Engineer: The target is mitochondrial glutaredoxin-2 from ticks (Ixodoidea): MSAATDFIEQTLEKNPVVIFSKSYCPFCHKAKRVFDELQVPYLAVELDGRADGGDIQEVLKQKTGARTVPRVFVNKQCLGGGSDVENMYREEKLQKLLQSNGLL

The starting antibody Fv, numbered sequentially along each chain, is: VH: EVQLVQSGAEVKKPGESLKISCKGSGYLLKPGYIGWVRQMPGKGLEWMGIIELDDLEARYSPSFQGQVTISADKSITTAYLQWSSLKASDTAMYYCARLIIISPDTWEFLWGQGTLVTVSS VL: DIVMTQTPLSSPVTLGQPASISCRSSQSLEDVLGINYLSWLQQRPGQPPRLLIYEGSKRLSGVPDRFSGSGAGTDFTLKISRVEAEDVGVYYCMQIDDDTATFGGGTKVEIK

Structure prediction before any mutation:
């Protein structure tokens, strides 16, 4: 089990909402703003500021089928990228998911 | 100031390979996204795909998947568009475009000058 | 997949007269904060495209105020209040969704 795998698993265990992100990525900013609008706290893991960022993206690819950022998780469940989160918000599915998990 | 400089025009025959380039300047070594757009003679703009310079991961429009290769060398902030075997239908102007943030809420493309590729027998 | 439909295909205009270009998207381009991610590009003959309007209605610095964008959701309009000779070219609406761009088919503005 790699150090990147351990980091991801520990991060998801400790934080109900996690966004794997890059600070220069506009799509990541869109995902963050959805949670900001709902006033739901999240942890942003900025991969471009980490020496192991590439390793983390590879494990995310293995776990989710995509290595692109953002990668958004709610209670360890991957919701996909920024447009997926925004569509879920628009359809009220994100709000229901967050409510059912006691986060909204 | 950020600029994109593309390699010069190409005249090729069907079956030949080709690799054209798009070099960024100004914000050298800064991670970012470079996309490629095709414009066939007298036609509109077509999205081909994009590459992220940080991890060199390319993504393609379904119409172009398997038809071209998008790659980059981040040490020189350069993206490439590559054909293994050109067809006459590949005759077009090819633009690269870098995704930049122009406001806190919005990102847009900064465009290169274009590379004309002519494929004829 | 988002489809962007522009009308008209061609807009011949007398110098000094207005031009109006429509763009219709198959899906709303409005985000959760009410920001419309619709851009207008100008492509003069022999030149690369350039950005004119972003967020549906905001002019990029240096773009003359005779260009205006309006609309929301799925329906957007670019207007040129008084067409000048330098405005000849093809205009495209565009949206960027994640890492993919979609373009309208283009509207050629020309002087008749």
């Amino acid at each position: 089990m790699s150090a990147a795998t351990d980091f991801i698993e520990q991060t998801l265990e400790k934080n109900p909402v996690v966004i794997f992100s890059k600070s220069y990525c506009p799509f990541c900013h869109k995902a963050k703003r959805v949670f900001d609008e709902l006033q739901v706290p999240y942890l942003a893991v900025e991969l471009d500021g980490r020496a192991d960022g590439g390793d983390i993206q590879e494990v995310l690819k293995q776990k989710t089928g995509a290595r692109t950022v953002p990668r958004v998780f709610v209670n360890k469940q991957c919701l996909g990228g920024g447009s997926d989160v925004e569509n879920m918000y628009r359809e009220e599915k994100l709000q229901k998911l967050l409510q059912s998990n006691g986060l909204l | 100031e950020v600029q994109l400089v593309q390699s010069g025009a190409e005249v090729k025959k069907p079956g030949e390979s080709l690799k054209i380039s798009c070099k960024g300047s100004g914000y050298l070594l800064k991670p970012g996204y470079i996309g490629w757009v095709r414009q066939m003679p007298g036609k509109g703009l077509e999205w081909m795909g994009i590459i992220e310079l940080d991890d060199l991961e390319a993504r393609y429009s379904p119409s172009f998947q398997g038809q071209v290769t998008i790659s980059a060398d981040k040490s020189i902030t350069t993206a490439y568009l590559q054909w293994s075997s050109l067809k006459a239908s590949d005759t077009a102007m090819y633009y690269c475009a870098r995704l930049i943030i122009i406001s806190p809420d919005t990102w847009e493309f900064l465009w290169g000058q274009g590379t004309l590729v002519t494929v004829s027998s | 997949d988002i489809v962007m439909t522009q009308t008209p295909l061609s807009s011949p205009v007398t110098l000094g007269q207005p031009a109006s270009i429509s763009c219709r998207s198959s899906q709303s381009l409005e985000d959760v904060l009410g920001i419309n991610y619709l851009s207008w590009l100008q492509q003069r003959p022999g030149q690369p495209p350039r950005l004119l309007i972003y967020e549906g209605s905001k002019r990029l610095s240096g773009v003359p105020d005779r260009f205006s964008g309006s609309g929301a959701g799925t329906d957007f309009t670019l207007k040129i209040s008084r067409v000048e000779a330098e405005d000849v070219g093809v205009y495209y609406c565009m949206q960027i969704d994640d890492d993919t761009a979609t373009f309208g088919g283009g509207t050629k503005v020309e002087i008749k």

Analyst: All structures and binding changes here are computed predictions, not measurements.

Engineer: What happens with VH I101M/VL D99Y?

Analyst: VH Ile101 has no steady target contact, while VL Asp99 rests against target Phe27. The pair is predicted to be advantageous and becomes the current lead. VL Tyr99 keeps that contact, reaches target Thr68 and hydrogen-bonds to the target's Val69 backbone. VH Met101 makes no lasting contact, so tyrosine's longer reach is the likelier explanation, though neither substitution is isolated.

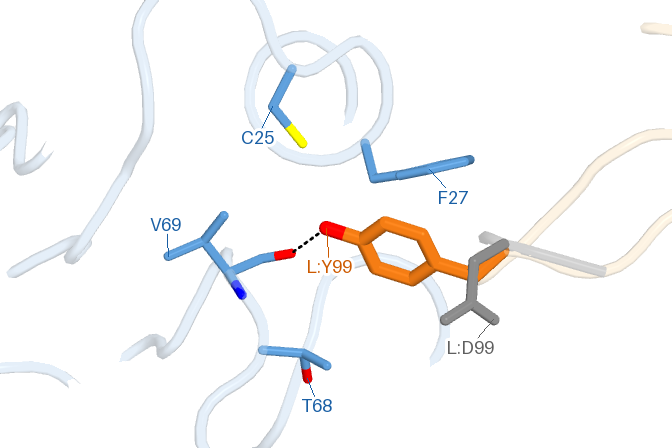
VL D99Y, with the old side chain gray, the new one orange, and target Cys25, Phe27, Thr68 and Val69 blue. Throughout, dashed lines are the polar contacts of just the one model drawn; only those that persist from model to model count as bonds in the text.

Engineer: And VH L99G/VL Q27H?

Analyst: VH Leu99 touches target Pro26, and VL Gln27 has no regular partner. This mutant is predicted to be damaging, so the current lead stays. Neither new residue engages the target. Glycine may leave a cavity or loosen the loop, but its effect cannot be separated from histidine's.

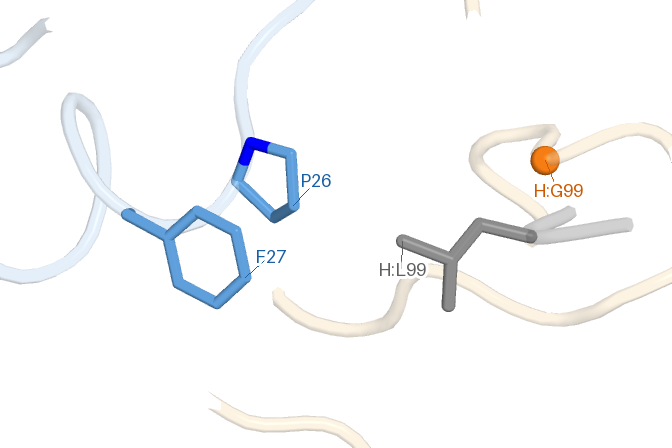
VH L99G beside target Pro26 and Phe27.

Engineer: What about VL V32Y?

Analyst: The valine sits against target Arg33, Val34 and Tyr89. Replacing it is predicted to be damaging, and valine is retained. Tyrosine hydrogen-bonds to the target's Val34 backbone and trades target Arg33 for Glu86. Elsewhere, VL Ile96 loses target Phe27 and VL Tyr99 loses target Thr68, suggesting that the bulky ring shifts the binder.

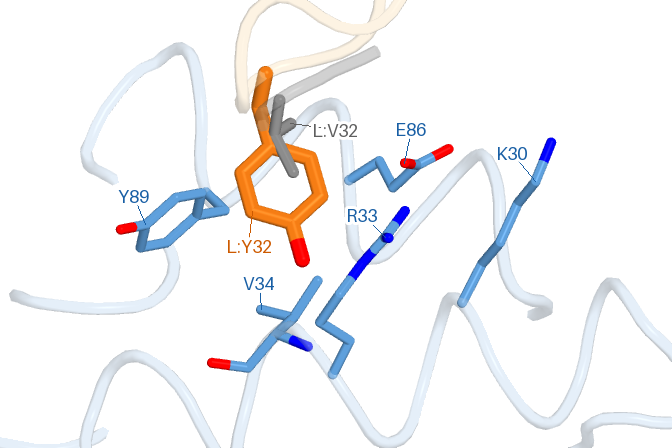
VL V32Y near target Arg33, Val34, Glu86 and Tyr89, with the old binder overlaid on the new pose.

Engineer: How does VL D98T fare?

Analyst: The aspartate only grazes target Phe27 and Ser83. The substitution is predicted to be tolerated, with essentially no change, and is not carried forward. Threonine settles against target Phe27, but gains and losses elsewhere may cancel out.

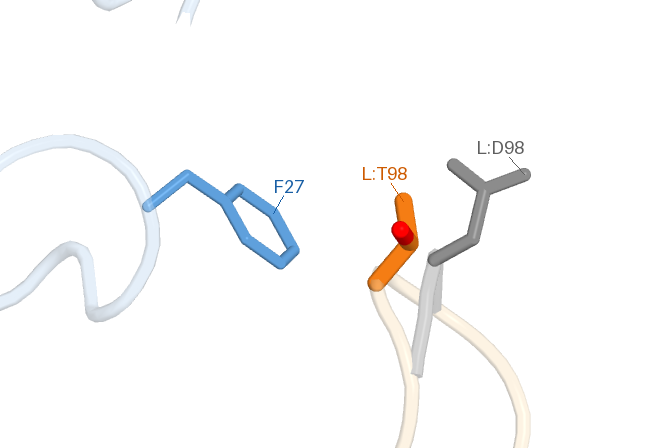
VL D98T beside target Phe27, with the old binder overlaid on the new pose.

Engineer: What does VL L33Q do?

Analyst: The leucine lies against target Arg33. Glutamine is predicted to be advantageous and joins the current lead. It touches the same arginine, so the contacts do not explain the gain. A polar amide may simply suit this charged helix better.

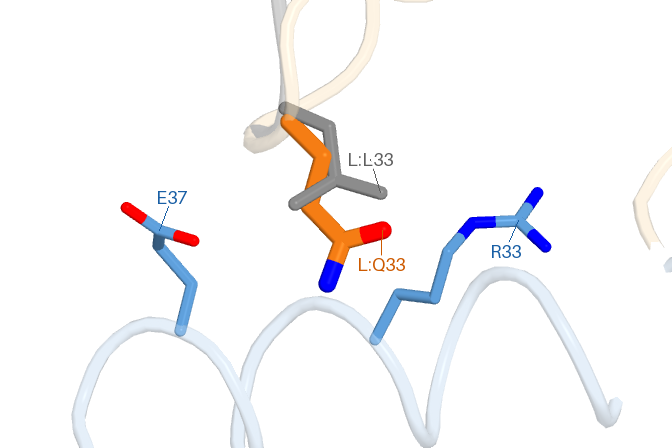
VL L33Q with target Arg33 and Glu37.

Engineer: And VH E52D/D54L?

Analyst: Both original acids form salt bridges with target Lys22, and VH Glu52 also touches and hydrogen-bonds to target Tyr24. Predicted to be advantageous, this mutant becomes the current lead. VH Asp52 preserves the glutamate's interactions, while VH Leu54 exchanges a salt bridge for packing against target Lys22, Tyr24 and Asp48. Removing a negative charge near target Asp48 may help, though the credit belongs to the pair.

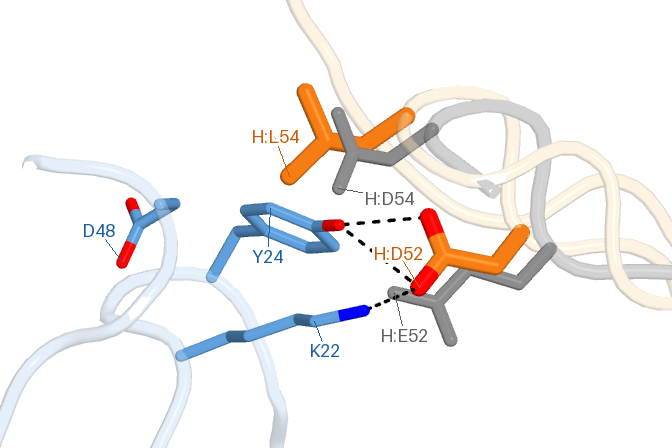
VH E52D/D54L with target Lys22, Tyr24 and Asp48.

Engineer: What about VL Q33L/Y99N?

Analyst: In the current lead, VL Gln33 hydrogen-bonds to target Arg33 and touches target Glu37. VL Tyr99 engages target Phe27, Thr68 and the Val69 backbone. The combination is predicted to be severely damaging and is dropped. VL Leu33 keeps the packing without the hydrogen bond, and VL Asn99 merely brushes target Pro26. Asparagine is probably too short to stand in for tyrosine, and leucine reverses an earlier gain.

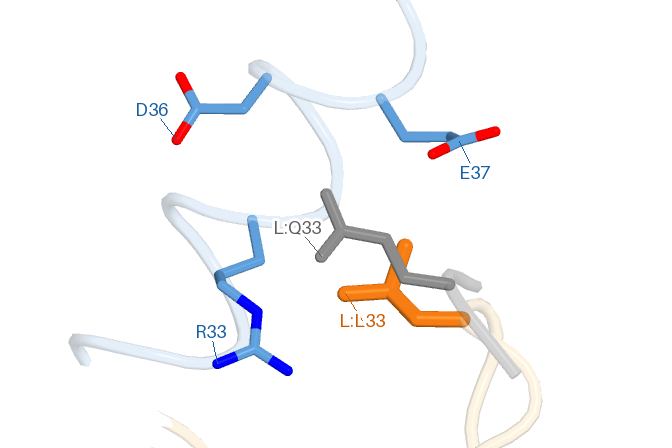
VL Q33L near target Arg33, Asp36 and Glu37.

Engineer: How about VH L54D/VL Y99D?

Analyst: VH Leu54 lies against target Lys22, Tyr24 and Asp48, while VL Tyr99 spans target Phe27, Thr68 and Val69. Restoring both starting aspartates is predicted to be strongly damaging, so the current lead stands. VH Asp54 regains its salt bridge but sits beside target Asp48, where repulsion is plausible. VL Asp99 retains only target Phe27. Either substitution could contribute.

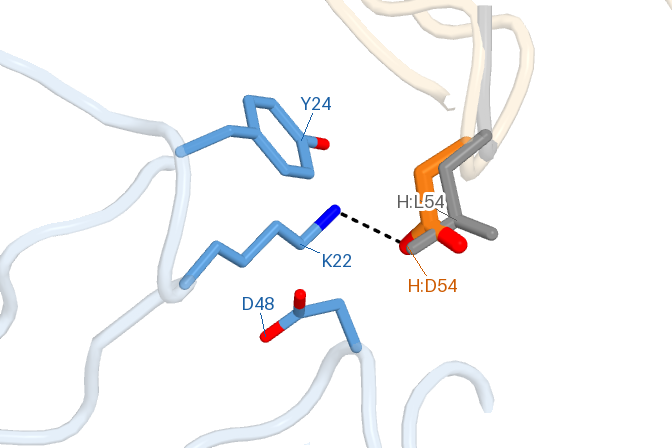
VH L54D with target Lys22, Tyr24 and Asp48.

Engineer: What comes of VH G32M/VL I35M?

Analyst: VH Gly32 just skims target Tyr24, as VL Ile35 does target Arg33. The mutant is predicted to be highly damaging and is set aside. Neither methionine finds a steady partner, and VH Tyr33, Leu54 and Asp55 lose contacts. Adding a side chain at the glycine might distort the neighboring loops, but that substitution is not isolated.

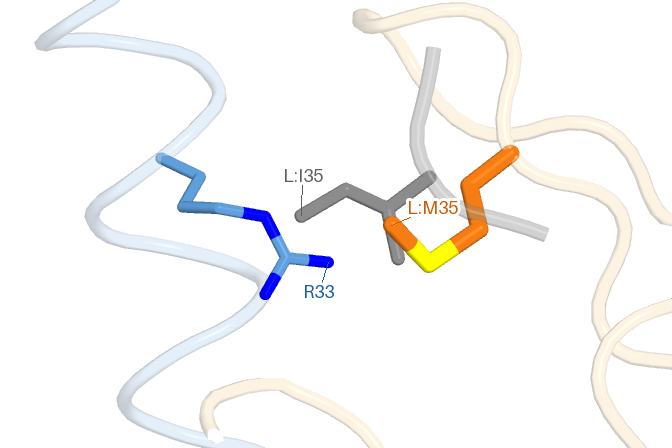
VL I35M beside target Arg33.

Engineer: And VH D52Q/VL Q33R?

Analyst: VH Asp52 pairs with target Lys22 and hydrogen-bonds to target Tyr24, while VL Gln33 hydrogen-bonds to target Arg33. Together the substitutions are predicted to be severely damaging, and neither is kept. VH Gln52 still touches target Tyr24 but loses both polar interactions. VL Arg33 brings a positive charge close to the target's own Arg33. Both sites probably suffer from poorer charge matching.

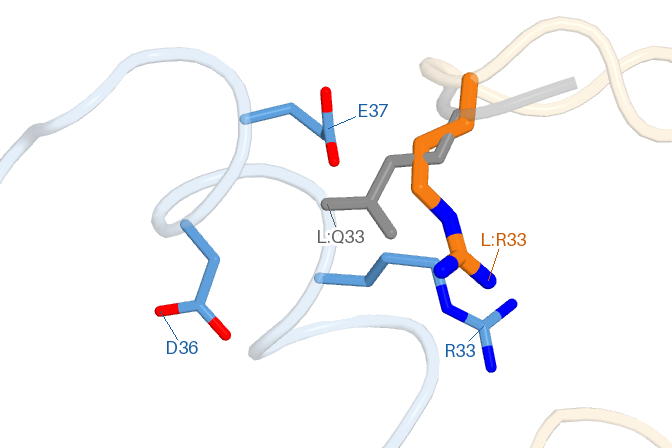
VL Q33R near target Arg33, Asp36 and Glu37.

Engineer: What happens with VH L99W/VL Y99L?

Analyst: VH Leu99 now only grazes target Pro26, and VL Tyr99 contacts target Phe27, Thr68 and Val69. This pairing is predicted to be strongly damaging, leaving the current lead unchanged. VH Trp99 presses against target Pro26 and Phe27, while VL Leu99 keeps only the latter. The added packing apparently cannot replace tyrosine's reach and backbone hydrogen bond, although tryptophan may carry its own cost.

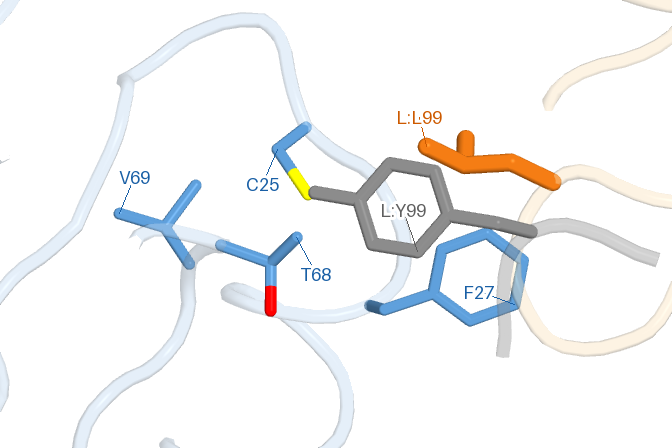
VL Y99L with target Cys25, Phe27, Thr68 and Val69.

Engineer: And VH Y33V/L99W?

Analyst: VH Tyr33 covers target Tyr24, Cys25 and Pro26, and VH Leu99 lightly touches that proline. The mutant is predicted to be highly damaging and is discarded. VH Val33 reaches only target Tyr24, while VH Trp99 meets target Pro26. Valine seems too small to cover this stretch, though tryptophan may again share the blame.

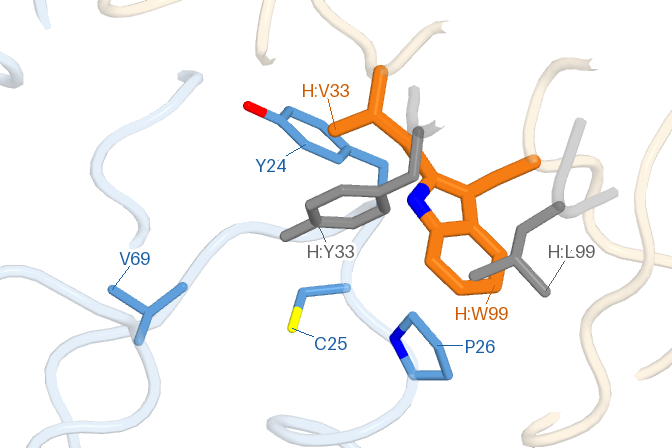
VH Y33V/L99W with target Tyr24, Cys25, Pro26 and Val69.

Engineer: What does VL D97F do?

Analyst: The aspartate forms a salt bridge with target Lys30 and lies near the like-charged target Glu86. Phenylalanine is predicted to be damaging, so aspartate stays. The new residue touches target Lys30, Glu86 and Arg90, and its backbone hydrogen-bonds to that lysine. The lost salt bridge probably outweighs both the added packing and any relief from repulsion.

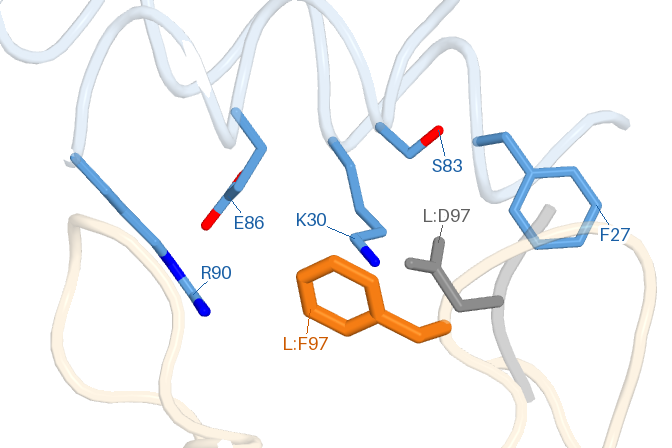
VL D97F among target Phe27, Lys30, Ser83, Glu86 and Arg90.

Engineer: How does VH Y33V/P104L fare?

Analyst: VH Tyr33 lies across target Tyr24, Cys25 and Pro26, while VH Pro104 has no stable contact. The pair is predicted to be severely damaging and is not adopted. Valine again retains only target Tyr24, and leucine just brushes target His29. Both mutants containing VH Y33V suggest that the aromatic ring matters, although neither isolates it.

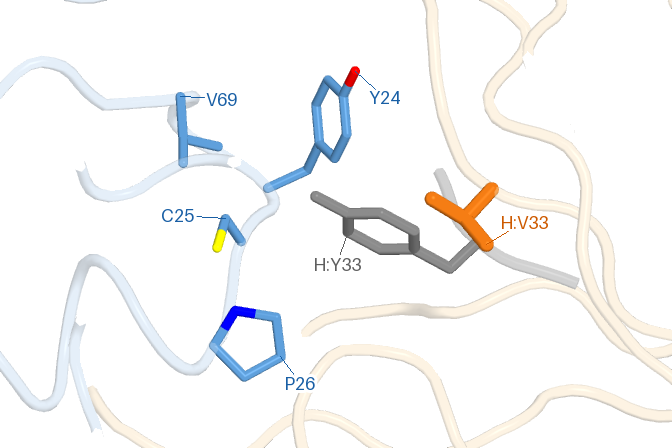
VH Y33V with target Tyr24, Cys25, Pro26 and Val69.

Engineer: What about VL V32Y/I96M?

Analyst: VL Val32 nestles among target Arg33, Val34, Glu37 and Tyr89, and VL Ile96 touches target Phe27. This mutant is predicted to be strongly damaging, so the current lead holds. Both new residues keep those partners, and tyrosine adds hydrogen bonds to the target's Arg33 and Val34 backbone. These local contacts do not explain the result. VH Tyr33 loses target Pro26, perhaps reflecting a shifted fit.

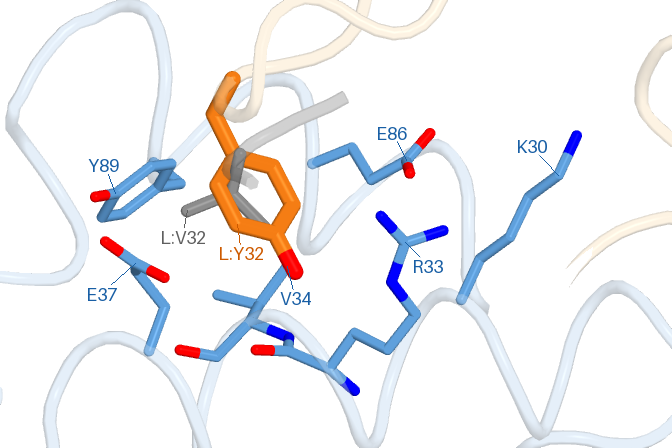
VL V32Y near target Arg33, Val34, Glu37 and Tyr89.

Engineer: Which design comes out best overall?

Analyst: The current lead, carrying VH E52D/D54L/I101M and VL L33Q/D99Y, has a confidently modelled interface and is predicted to bind far better than the start. Its sequence is: VH: EVQLVQSGAEVKKPGESLKISCKGSGYLLKPGYIGWVRQMPGKGLEWMGIIDLLDLEARYSPSFQGQVTISADKSITTAYLQWSSLKASDTAMYYCARLIMISPDTWEFLWGQGTLVTVSS VL: DIVMTQTPLSSPVTLGQPASISCRSSQSLEDVQGINYLSWLQQRPGQPPRLLIYEGSKRLSGVPDRFSGSGAGTDFTLKISRVEAEDVGVYYCMQIDDYTATFGGGTKVEIK

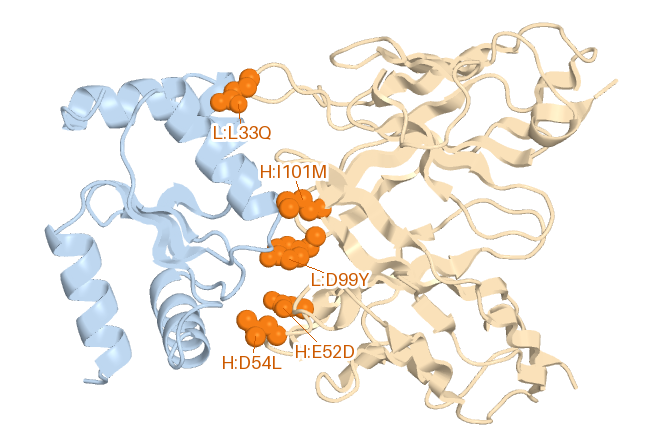
The final complex, with the target pale blue, the binder pale orange and the side chains that differ from the start as orange spheres.

Engineer: What does this target want from a binder?

Analyst: The predictions favor aromatic coverage from target Tyr24 through Phe27. VH Tyr33 and VL Tyr99 supply it, and the latter also hydrogen-bonds to the target's Val69 backbone. Around target Lys22 and Tyr24, they favor an acid, VH Asp52, beside the nonpolar VH Leu54. These preferences all rest on paired substitutions.

Single substitutions support a compact VL Val32 against the target's helices, a neutral, polar VL Gln33 by target Arg33, and an acidic VL Asp97 facing target Lys30.

The predictions argue against shrinking either tyrosine, placing positive charge beside target Arg33, or putting bulky rings at VL positions 32 and 97, where extra contacts do not improve modelled binding.